Engineer: Which surface does this nanobody cover on its target, an SCP2 domain-containing protein from Alcaligenaceae?
The target sequence is MIDIQESLAQLPERFNKKLYFVQHAKRLNTRFLLVSGDASYRIQILEGKVAAVQTGPFIMGEWDFCIRADEDTWQIFWSPAPPPGYHDVMALSKARRMSIQGNIYPFMSNLLYFKELLSTVRHPGATK
The starting nanobody is QVQLQESGGGVVGPGGSLRLACAFSGRISSNYILAWFRQTPGEERDFVAAIDWSGSRTSYGDFVEGRFTITRDNAKNTVNLQMNFLKPEDTADYYCAAVRQDPSFGLDFYWGQGTQVTVSS

The two are predicted to dock like this:
């Protein structure tokens, strides 16, 4: 099991050094929610870099889209070797274990970017 | 079920142009976005362009750099991708997609079979 809040807080350090993804998303400016059960996190992307990670709850806050699942789903997704169907946000969405809601254009337009961003949360050996 | 069939792929020299077409059957409604993705061997599919149901909102992958234009033709039930100034890096299988956003269940992608674009000197 990983500490989701702590792991998400490490995204600026861990993701922004992946220069291929940052450089190919310089026009990407968005805020989105990652929702894990009752907890929510707002992640701001400015010019392809993770600029902020804020812990909810949010009242009248602004974001473009949210990616929602229960905590168990996120824990399996972020395990070091997720089972088939749990390794891919699109597979989870199709299986109705994860939903992507709101203005999906930033997500869809940058699908590989967001897949890499989310996979960056994964810590080898975090789940023993 | 939405069914999609791509056409228009081929071989072209650098700087050349191709026009891809995607014919769709079945009912497309306002909760669908029509899109193009591309894939090279060993890679995941990457976003190229999208157009909403109304035709009024379009989006492009960053690598497009103004070279491609997505349009839709309501009379022919097609979505088209005009590709200009093609580069060897544009060589890929190009896939048409219909993307349905379900308010309760998230995104569904309906894929075509793909059409190959090869840009070679």

Analyst: A largely hydrophobic helical face, including target I104, Y105, M108, L111 and L112, and the neighbouring strand from S99 to Q101. Numbering is sequential along each chain. All structures and outcomes here come from computation, not from experiment.

Engineer: What does S59R/F109I do? Binder S59, in CDR2, touches target Y105 and hydrogen-bonds to S109, while CDR3's F109 rests on target M90.

Analyst: The pair is predicted to diminish binding. No reliable pose emerges, and either the longer arginine or the missing ring could be responsible.

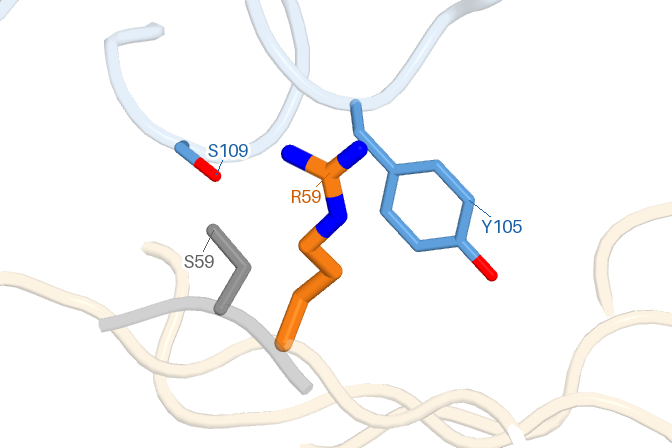
S59R near target Y105 and S109, with the old side chain gray, the new one orange and target residues blue. The close-ups each come from a single predicted structure, whose polar contacts are dashed; the description keeps to bonds found in a majority of the models.

Engineer: And R57Y? This CDR2 arginine lies against target Y105.

Analyst: Predicted affinity decreases, and the nanobody's placement becomes uncertain. Perhaps a flexible, charged chain suits that ring better than another ring does.

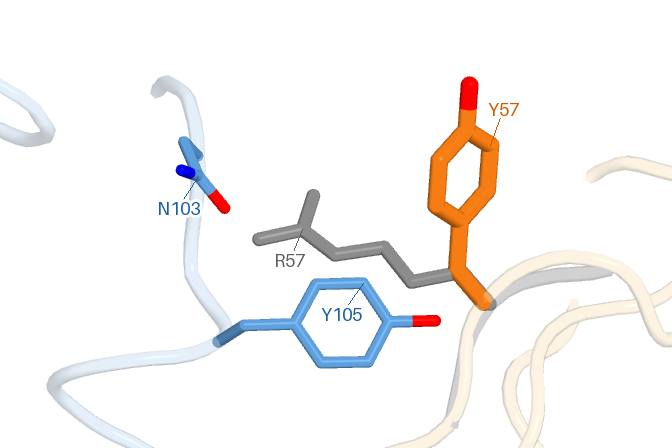
R57Y laid onto the earlier pose, with target N103 and Y105.

Engineer: What about R57Y/G106R? Besides changing Y105's partner, it replaces a CDR3 glycine that grazes target S99 and I100.

Analyst: That is a predicted loss, without a dependable pose. Any effect of G106R is obscured by R57Y.

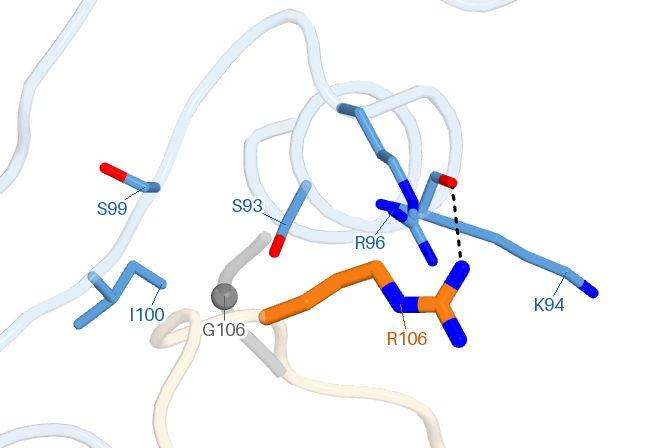
G106R beside target S93, K94, R96, S99 and I100.

Engineer: How does R57W fare, in the same spot against target Y105?

Analyst: It is predicted to diminish binding and leaves the pose unsettled. Aromatic bulk apparently cannot substitute for this arginine.

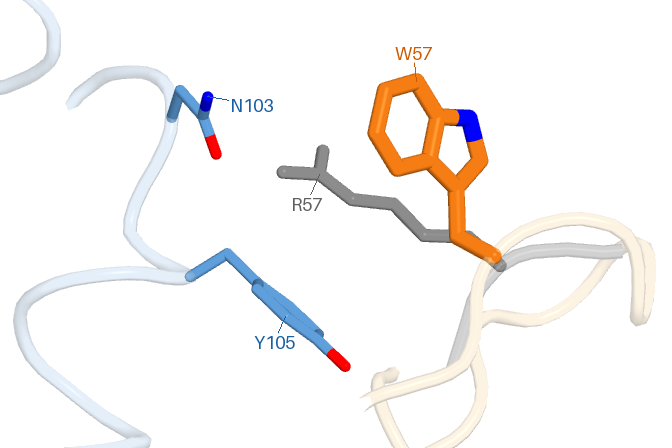
R57W with target N103 and Y105.

Engineer: What of A50S/G106P? CDR2's A50 only brushes target Y105 and M108, as G106 does S99 and I100.

Analyst: Predicted affinity increases, and this variant becomes the parent sequence. S50 keeps the same faint contacts, while P106 takes over contact with target R96 from binder F105. This comparison alone cannot assign credit.

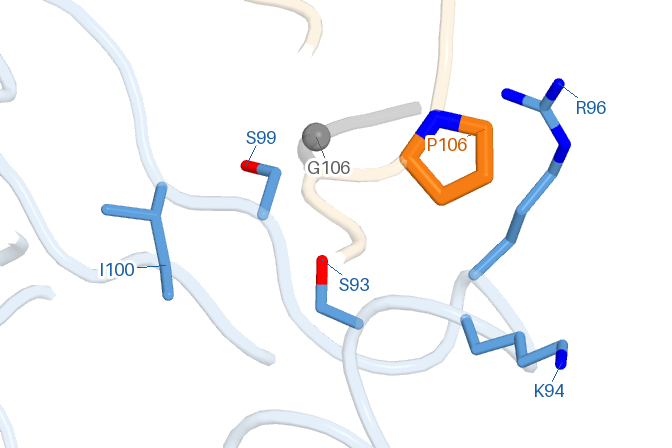
G106P with target S93, K94, R96, S99 and I100.

Engineer: Suppose R57Y goes into this parent sequence, where the arginine still meets target Y105?

Analyst: The predicted loss is large, with no trustworthy pose. The apparent preference for arginine persists in this background.

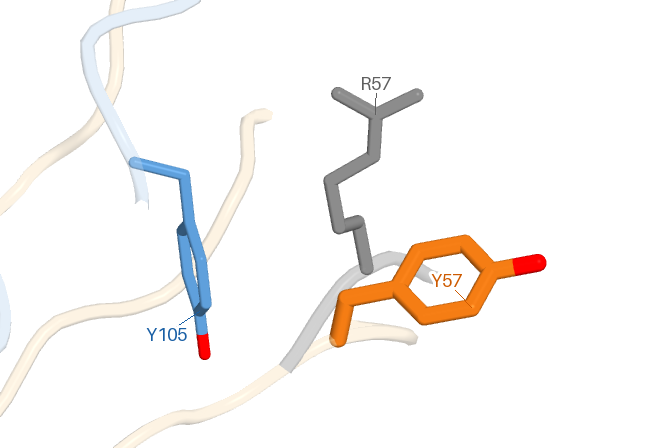
R57Y beside target Y105.

Engineer: And P106G, removing the proline that leans on target R96?

Analyst: Predicted affinity is essentially unchanged, so the parent sequence stays. Glycine skims target I100 and Q101, binder F105 regains R96, and binder L107 loses M90. With only A50S left, the serine probably accounts for the earlier predicted gain, though its contacts do not explain why.

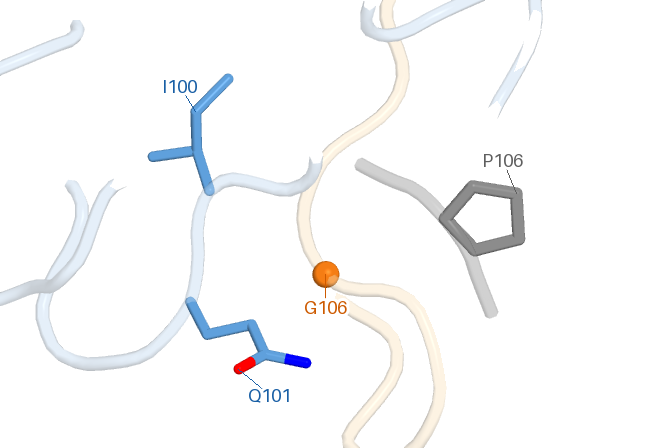
P106G with target I100 and Q101, the old binder laid onto the new pose.

Engineer: What if that proline against R96 is replaced through P106N?

Analyst: This is predicted to boost binding and is carried forward. N106 hydrogen-bonds to target S93 and to the backbones of S93 and I100, and touches S99, although binder I33 loses target I104. A small amide likely suits the exposed polar groups beside the strand.

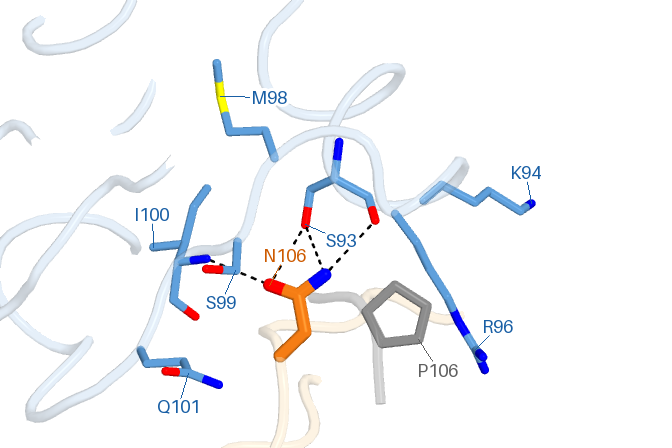
P106N amid target S93, K94, R96 and M98 through Q101.

Engineer: What happens with P103M? This CDR3 proline hardly reaches target Q101.

Analyst: Predicted affinity decreases sharply. Methionine finds no steady partner. Binder Q101 shifts its hydrogen bond from the backbone of target G102 to that of I100, N106 loses its bond to the S93 backbone, and framework F47 leaves M108. Binder I33 and F105 gain contacts, but the rearrangement suggests that proline holds the loop in a useful shape.

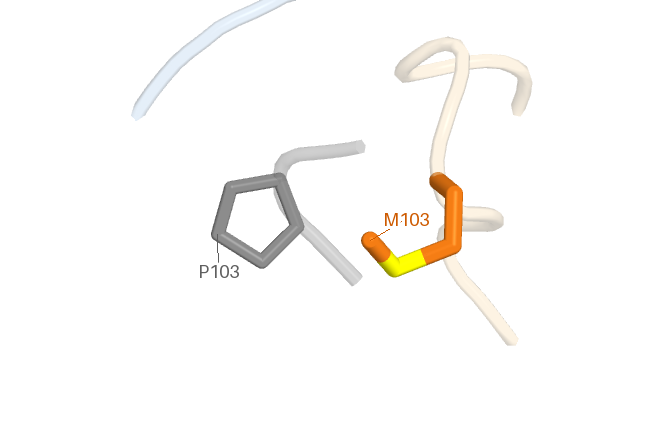
P103M, with the old binder laid onto the new pose and no target residue close enough to draw.

Engineer: And N106G/L107P? N106 bonds to target S93 and I100. CDR3's L107 nestles against target I100, I104 and F107, and pairs its backbone with I100.

Analyst: Together they give a predicted loss. The hydrogen bonds from both positions disappear, and proline loses F107 while keeping side-chain contact with I100 and I104. Binder R100 also approaches the like-charged target R96. Proline has no backbone NH to donate, which may matter, but neither mutation is isolated.

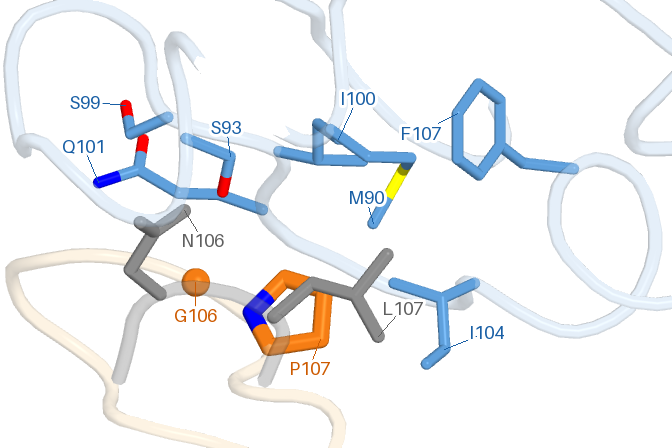
N106G/L107P with target M90, S93, S99 through Q101, I104 and F107.

Engineer: What about Q101N in CDR3? The glutamine hydrogen-bonds to the backbone of target G102 and touches I104.

Analyst: Predicted affinity increases, and N101 joins the parent sequence. The shorter amide only grazes target I104 and Y105, so the contacts do not explain the result.

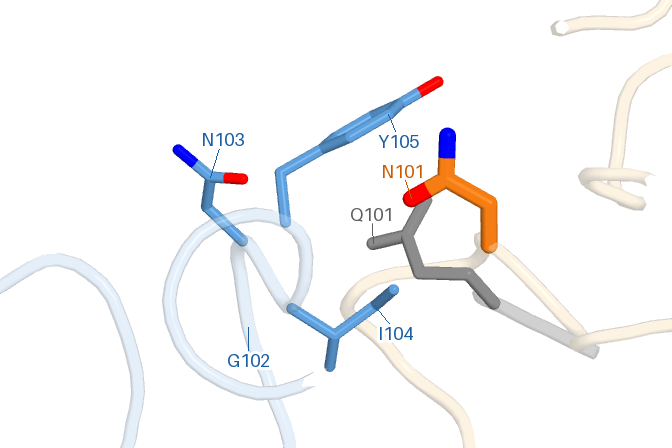
Q101N beside target G102 through Y105.

Engineer: How about I33S/L107Y? CDR1's I33 covers target Y105 and M108. L107 sits among M90, I100, I104 and F107, with backbone bonds to S93 and I100.

Analyst: A large predicted loss follows, with no reliable pose. Serine may strip away hydrophobic cover, or tyrosine may crowd the pocket; their effects cannot be separated.

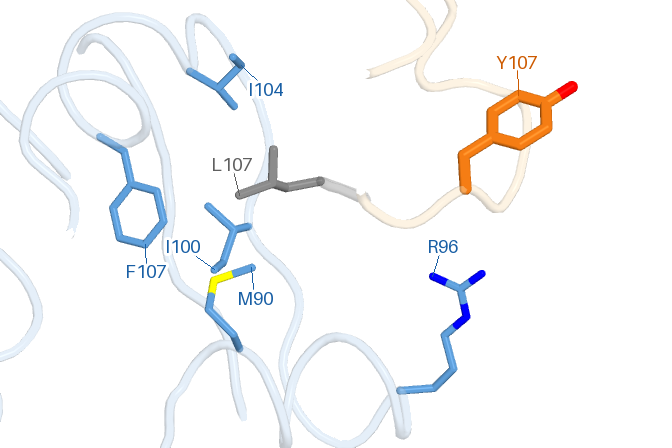
L107Y laid onto the earlier pose, with target M90, R96, I100, I104 and F107.

Engineer: And N101L/N106D? Binder N101 brushes target I104 and Y105, while N106 bonds to S93 and I100.

Analyst: This variant is predicted to diminish binding greatly, and its placement is uncertain. Aspartate cannot donate side-chain hydrogen bonds to backbone carbonyls, a plausible cause, though the leucine could also contribute.

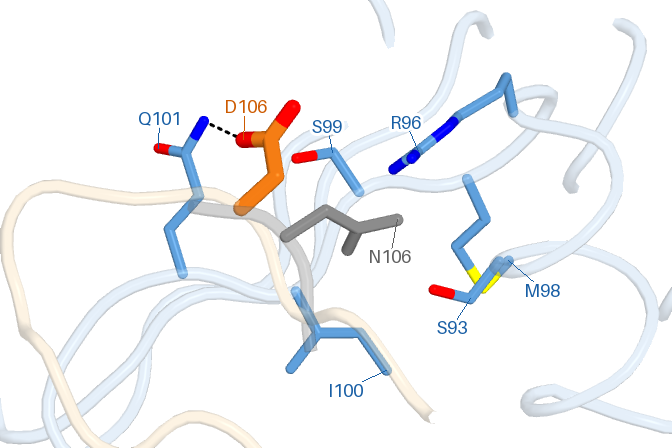
N106D among target S93, R96 and M98 through Q101.

Engineer: What does D52M/S104D do? CDR2's D52 lightly touches target Y105, and CDR3's S104 just reaches target Q101.

Analyst: Predicted affinity decreases steeply. M52 settles against Y105, D104 stays peripheral, and target M108 loses binder V99 while gaining F37. Losing that CDR3 contact may matter, but the responsible mutation is unclear.

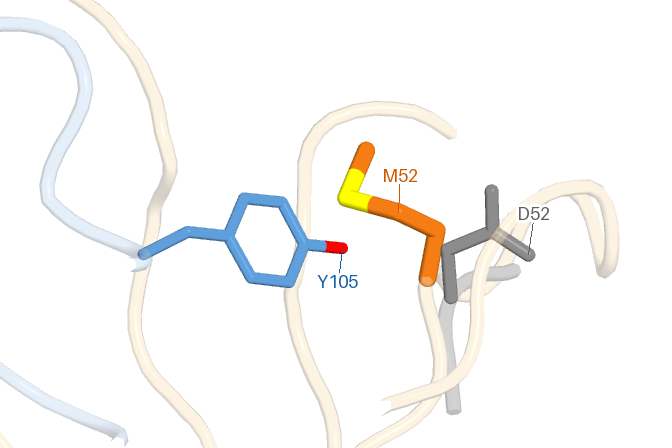
D52M next to target Y105.

Engineer: What about N106G/L107M? It changes the asparagine bonded to target S93 and I100, and the leucine among M90, I100, I104 and F107.

Analyst: It yields a predicted gain and becomes the parent sequence. Glycine gives up the asparagine's bonds, while methionine keeps the leucine's hydrophobic partners and backbone bonds. Binder N101 now bonds to the backbone of target G102, I33 regains I104, and framework E44 presses against K115. A more flexible pair may let the loop seat better, though neither mutation earns credit alone.

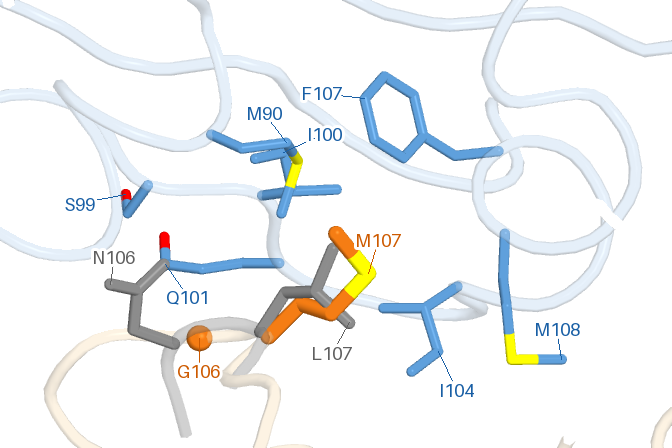
N106G/L107M with target M90, S99 through Q101, I104, F107 and M108.

Engineer: And V99D? That CDR3 valine rests against target M108.

Analyst: The predicted loss is large, and no dependable pose remains. Burying a carboxylate against methionine is probably costly.

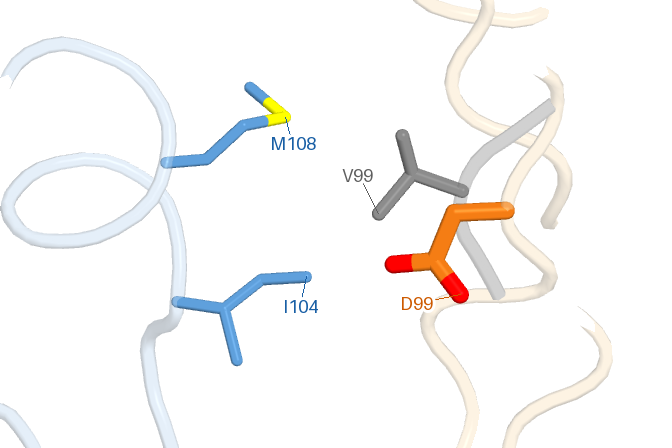
V99D laid onto the earlier pose, with target I104 and M108.

Engineer: Which design comes out best overall?

Analyst: The one carrying A50S/Q101N/L107M, with a confidently modelled interface and much higher predicted affinity than the start.
Its sequence is QVQLQESGGGVVGPGGSLRLACAFSGRISSNYILAWFRQTPGEERDFVASIDWSGSRTSYGDFVEGRFTITRDNAKNTVNLQMNFLKPEDTADYYCAAVRNDPSFGMDFYWGQGTQVTVSS

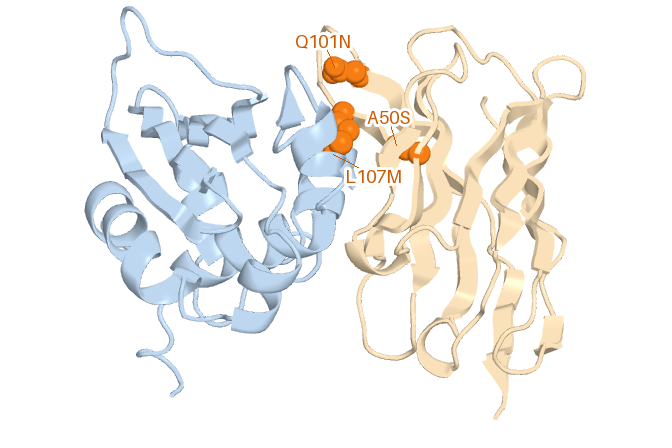
The final complex, with the target pale blue, the binder pale orange and side chains differing from the start as orange spheres.

Engineer: So what does this target want from a binder?

Analyst: The predictions favor hydrophobic cover for its helical face: binder I33, F47 and V99 around target M108, and F37 on L111. At binder 107 they favor a flexible aliphatic chain among target M90, I100, I104 and F107, with its backbone bonded to S93 and I100. Binder F109 covers M90, and F105 lies against R96.

Around that core, they favor binder R57 against Y105, serine at 50, a short amide at 101, proline at 103, and glycine or asparagine at 106, depending on its neighbours. Binder E44 and D108 form salt bridges with target K115 and K94.

They argue against aromatics at binder 57, aspartate at 99 and methionine at 103. Proline or tyrosine at 107 and aspartate at 106 also look risky, though each appears only alongside another mutation.